Reshaping a minibinder's interface with an HxlR family regulator

The starting design is a helical minibinder of 94 residues that lays its third helix against the target, an HxlR family transcriptional regulator from Bacteroidota. Every structure and binding effect described here is computed, not measured.

Target sequence: MRKSNSTYTLNETIINATCGTAVTLALIGGRWKLNILWILLEGKSRFSEIKKKMPLVSERMLALQLKELEKAKIIERTVYPEVPPRVEYELTEIGQSMIPMLRVINAWGAQYQQQVKEGLVFEEASICRSFA

Starting design: GIREILILLYEILEELEKNPKDKKLQQAFEEALRIFKKLVEEGEFSKEDLKLLDAIKEAADSLIIAWVYEAPDEYIVFLVKIIKKGIKKFLESN

Along that helix, binder E58 hydrogen-bonds to target S48, A59 rests on target P84, and D61 and I65 lie against target F47. Binder I64, V68 and Y69 cover a target helix running from E59 to E70. From the binder's second helix, Q26 and E30 engage target R60, and K37 pairs with target E59. From the fourth, Y75 touches target P85. This design is the current lead until a variant outperforms it.

The first round tests V68L+Y69S, and the prediction is much weaker binding. Binder V68 sits against target A63, L64 and K67, while Y69 lies along target K67 and R77 and hydrogen-bonds to E70. The variant has no reliable pose. Leucine may crowd the valine's site, and serine is probably too short to replace tyrosine.

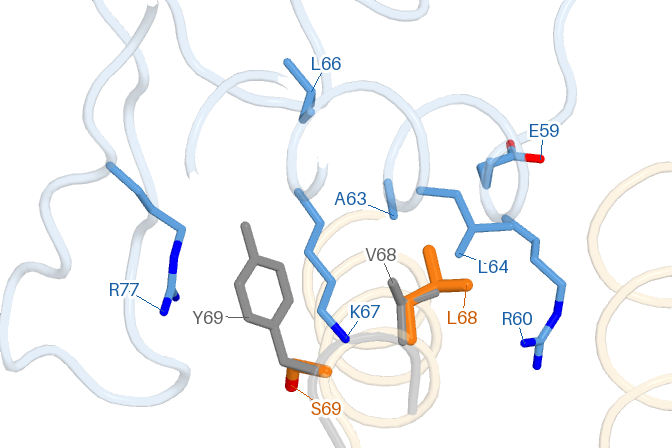
V68L+Y69S is overlaid on the earlier pose near target A63, L64, K67 and R77, with old side chains gray, new ones orange and target residues blue. Each close-up shows one of several predicted models, with close polar atoms joined by dashes; only those that persist from model to model count as bonds in the text.

With E30R+K37E, modelled binding falls sharply. Binder E30 forms a salt bridge with target R60, and binder K37 forms one with target E59. Reversing both charges would turn attraction into repulsion, a plausible reason why no convincing complex emerges.

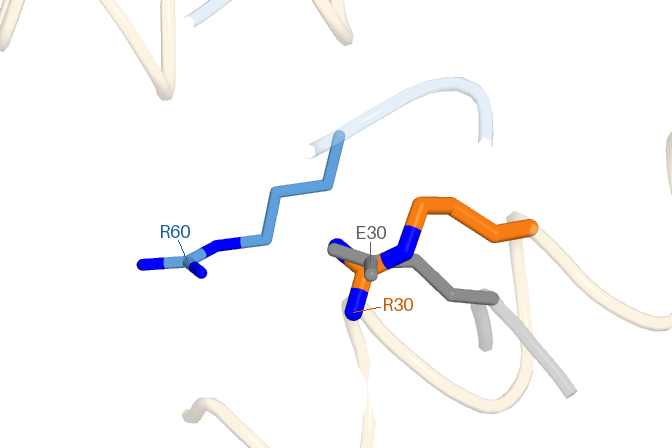
Binder E30R is shown beside target R60.

The I64A+Y69H variant is expected to bind far less tightly than the current lead. Binder I64 lies across target E59 and R60, whose side chains offer nonpolar surface below their charged tips. Alanine would cover less of it, and histidine has less reach than Y69 toward target E70. With the pose uncertain, these remain inferences.

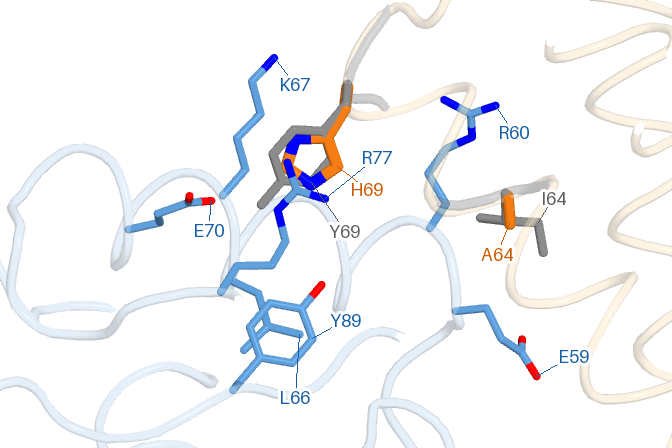
I64A+Y69H is overlaid on the earlier pose near target E59, R60, K67, E70 and R77.

Next comes V68G+Y69F, which greatly impairs predicted binding. Glycine removes the side chain that meets target A63, L64 and K67, and it tends to destabilize helices. Phenylalanine keeps the ring of Y69 but lacks the hydroxyl for bonding to target E70. Either could explain the absence of a settled pose.

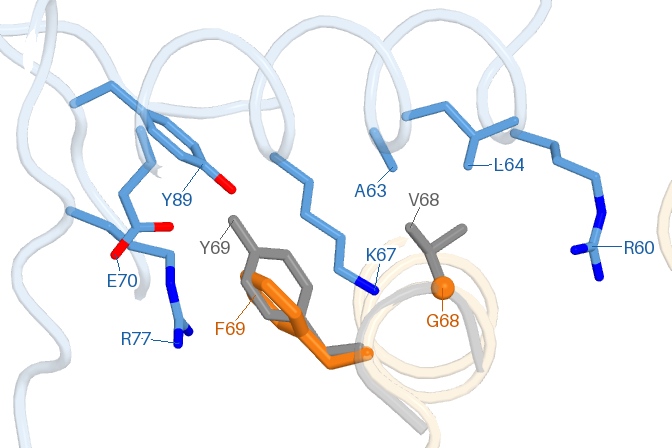
V68G+Y69F is overlaid on the earlier pose near target A63, L64, K67 and E70.

For Q26G+Y69F, the prediction is a large loss of binding. The substitutions remove the groups that hydrogen-bond to target R60 and E70, and no dependable pose results. Y69F has now fared badly twice, but always alongside a new glycine, so the hydroxyl's own value is unresolved.

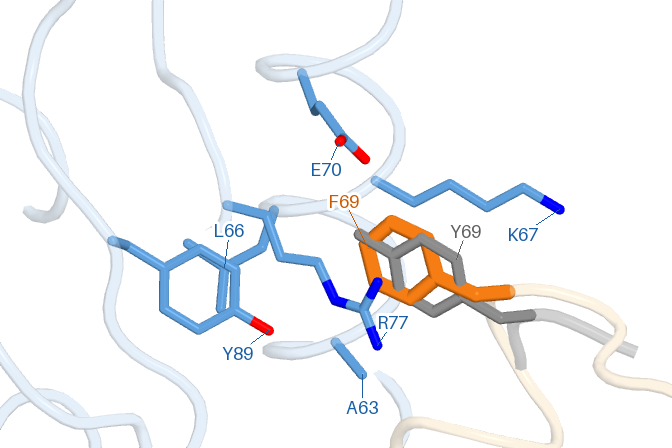
Binder Y69F is shown near target K67, E70 and R77.

With Q26K+Y69V, computed binding is greatly diminished. Lysine would put a positive charge where glutamine hydrogen-bonds to target R60, already close to binder K23. Valine is short and nonpolar, probably a poor match for target K67 and R77. The model cannot place the variant with confidence.

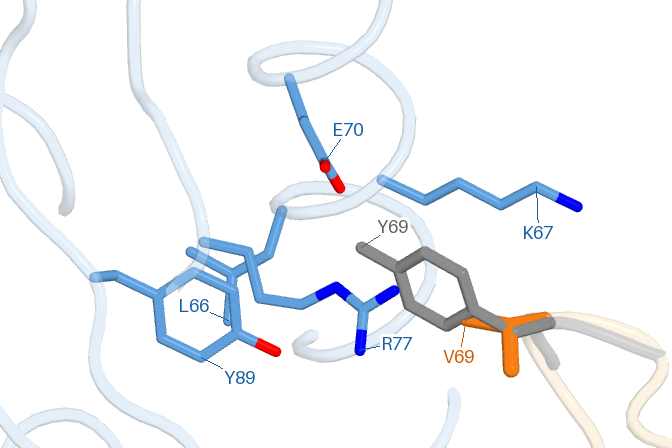
Y69V is overlaid on the earlier pose near target K67, E70 and R77.

The V68F+Y75A variant is predicted to bind much less tightly than the current lead, and it too lacks a trustworthy pose. Phenylalanine may be too bulky against target A63 and L64, while alanine would give up the contact of binder Y75 with target P85. Larger and smaller replacements for V68 have both done poorly, suggesting a close fit, though none is tested alone.

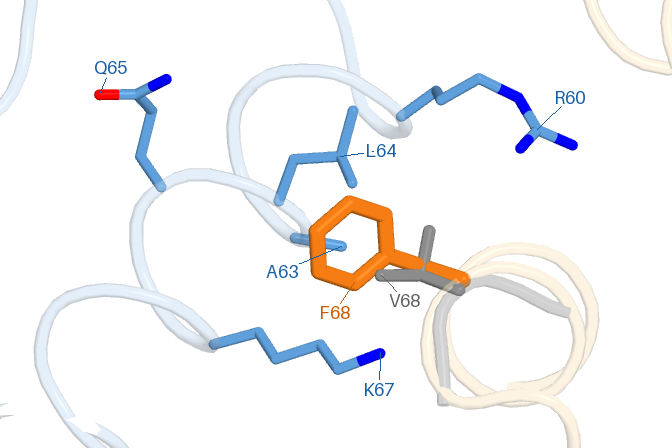
V68F is overlaid on the earlier pose near target A63, L64 and K67.

The next pair, Q27E+V80I, leaves expected binding about the same. Neither position holds a steady target contact before or after. Elsewhere, binder E58 gains a salt bridge with target R46, and binder S62 a hydrogen bond to the backbone of target P85. These bring no clear advantage, and the starting design remains the current lead.

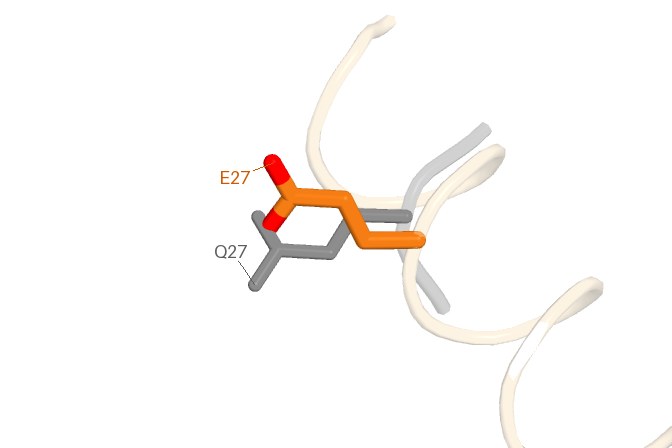
Binder Q27E is shown with no target residue close enough to draw.

For E58N+L79W, the model predicts much weaker binding. Binder E58 hydrogen-bonds to target S48, and L79 only grazes target P84 and P85. Asparagine may fall short of the serine, and tryptophan may overfill the space beside the prolines, but there is no reliable pose to check.

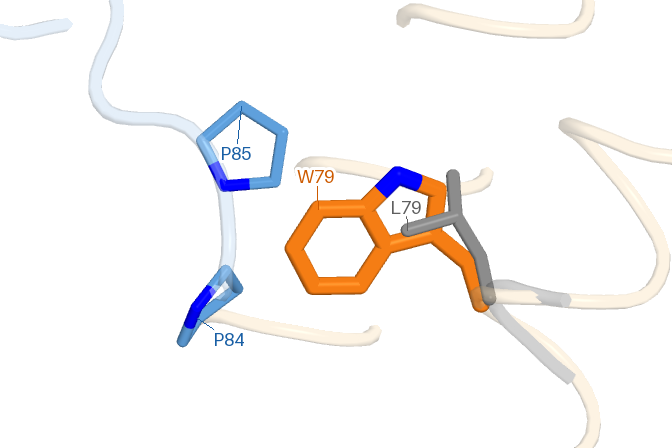
Binder L79W is shown beside target P84 and P85.

With D61W+F78V, predicted binding is diminished. Binder D61 touches target F47 but sits near the like charge of target E59. Tryptophan removes that repulsion, spreads over target F47, S48, K51 and E59, and hydrogen-bonds to E59. Meanwhile, valine loses the faint contact of F78 with target V83, and binder K37 ends up near the positive target K51. The contacts do not clearly explain the decline, and a larger contact area evidently guarantees nothing.

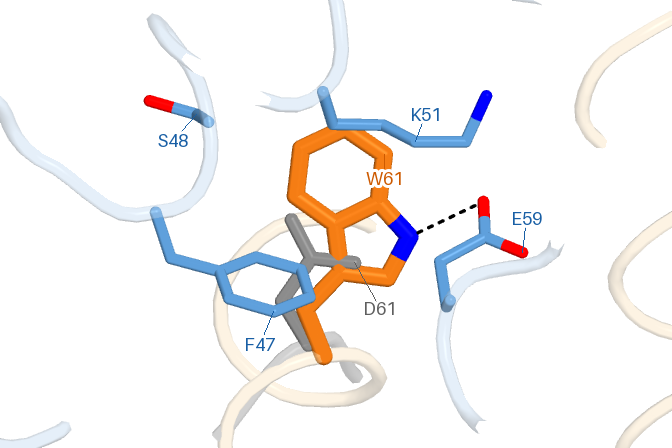
Binder D61W is shown among target F47, S48, K51 and E59.

The K37N+Y69E variant is predicted to bind more tightly than the current lead. Binder N37 keeps a hydrogen bond to target E59 in place of the salt bridge. Binder E69 still lies along target K67 and R77 and now forms a salt bridge with R77, although it is near the like charge of target E70. Its length and charge plausibly suit this basic patch.

Other contacts shift too. Binder S62 bonds to the backbone of target P85, I65 meets target V87, and L79 settles on target P85, while E58 loses its bond to target S48. The gain cannot be assigned to one substitution, and both carry forward in the new lead.

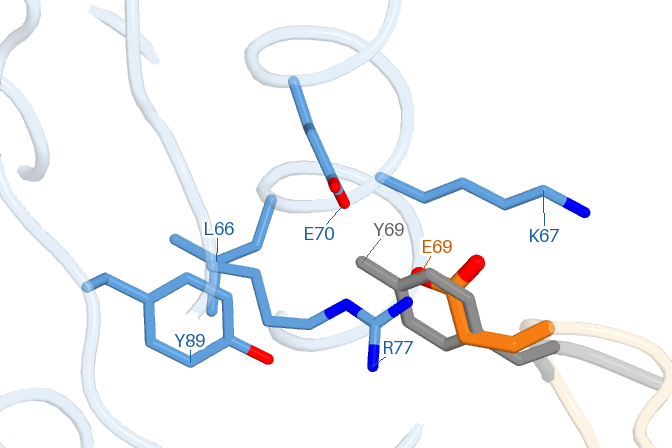
Binder Y69E is shown near target K67, E70 and R77.

The following round tries A59Q+I64W, which severely impairs modelled binding. Binder A59 rests on target P84, and I64 on target E59 and R60. Both replacements are larger and may hold the helix away from the target, consistent with the lack of a credible pose.

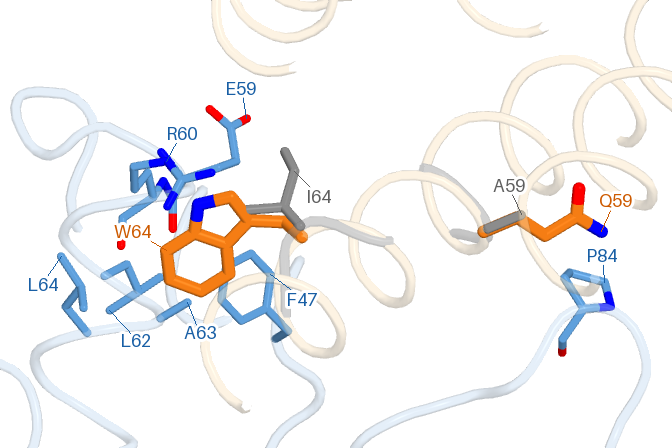
A59Q+I64W is overlaid on the earlier pose near target F47, E59, R60 and P84.

For K57D+D61W, the prediction is a steep drop in binding. In the current lead, binder K57 forms a salt bridge with target E59, which aspartate would repel. Tryptophan again replaces D61 beside target F47, this time with no well-defined pose. The charge reversal is a reasonable suspect, but tryptophan now appears in two unfavorable pairs.

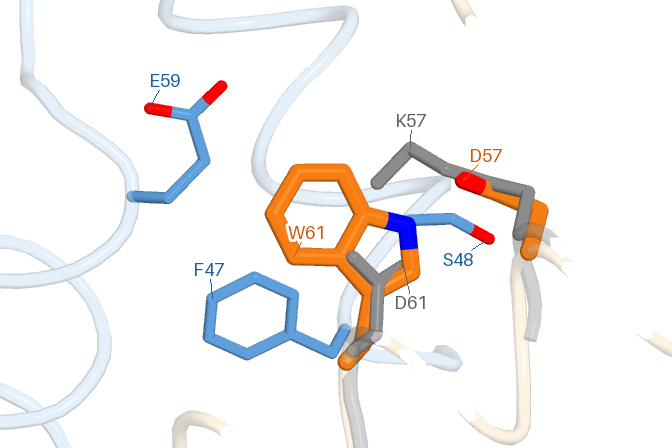
K57D+D61W is shown near target F47, S48 and E59.

With E30F+S62F, expected binding is far weaker. Phenylalanine can reproduce neither the salt bridge from binder E30 to target R60 nor the hydrogen bond from S62 to the backbone of target P85. It may also crowd that loop, and the model finds no convincing arrangement.

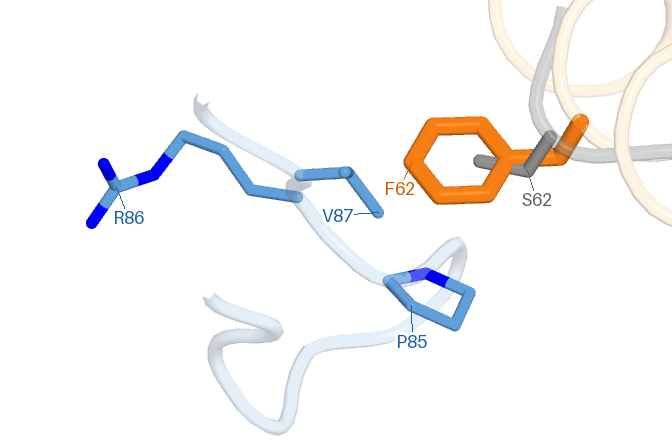
Binder S62F is shown beside target P85, R86 and V87.

The N37K+D61Y variant is computed to bind more tightly than the current lead. Binder K37 restores the salt bridge with target E59, despite lying near target K51. Binder Y61 covers target F47, S48 and E59 without aspartate's repulsive charge. Binder E58 regains its bond to target S48, though K23 is again near the like charge of target R60. Tryptophan also removed the charge at position 61, so tyrosine's smaller ring may fit better, or the accompanying substitutions may account for the difference. This variant becomes the current lead.

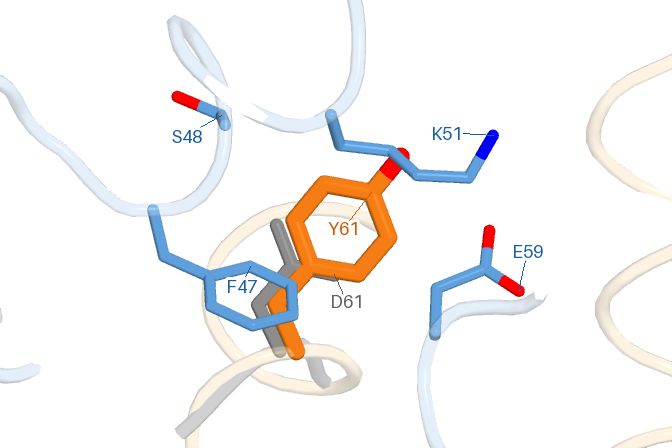
Binder D61Y is shown among target F47, S48, K51 and E59.

Next is K24E+A55Y, which improves predicted binding. Binder position 24 has no steady target contact as either lysine or glutamate. At position 55, alanine scarcely reaches target P84, whereas tyrosine rests against it. Aromatic rings often pair well with proline, making this the more visible explanation, although an indirect effect of K24E cannot be excluded. Both substitutions are kept.

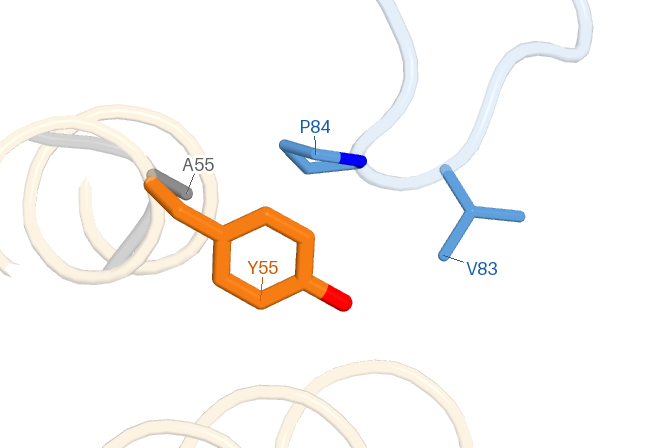
Binder A55Y is shown beside target V83 and P84.

This variant is the best overall. It differs from the start by K24E+A55Y+D61Y+Y69E, has a confidently modelled interface, and is predicted to bind far better.

Final design: GIREILILLYEILEELEKNPKDKELQQAFEEALRIFKKLVEEGEFSKEDLKLLDYIKEAAYSLIIAWVEEAPDEYIVFLVKIIKKGIKKFLESN

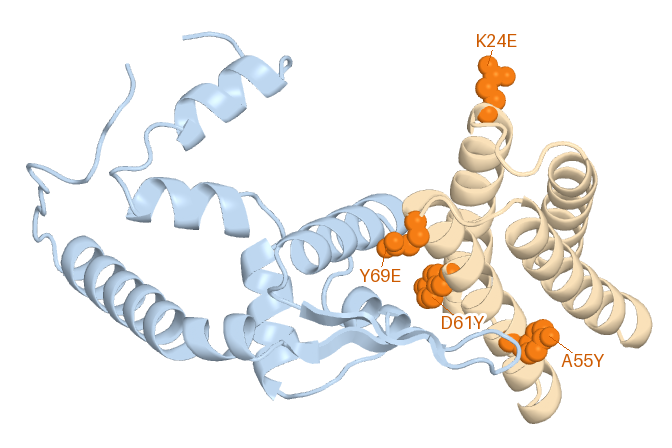
The final complex shows the target in pale blue and the binder in pale orange, with side chains that differ from the start as orange spheres.

Against this target, the predictions favor a helix with closely fitted nonpolar side chains: binder A59 on target P84, I64 on target E59 and R60, I65 on target F47 and V87, and V68 on target A63, L64 and K67. They also favor tyrosine at binder position 61 beside target F47 and at 55 against target P84, with binder L79 and I82 adding cover along the target loop from V83 to P85.

Around this core, the favored polar residues complement the target. Binder E30 pairs with target R60, E58 with target R46 and S48, E69 with target R77, and K37 with target E59. Binder Q26 and S62 supply hydrogen bonds to target R60 and the backbone of target P85.

The predictions disfavor reversing charges that face target E59 or R60, resizing binder positions 64 and 68, placing short or purely nonpolar residues at 69, and adding bulk at 59, 62 or 79. Because every round changes two residues, these preferences are best supported in the combinations tested.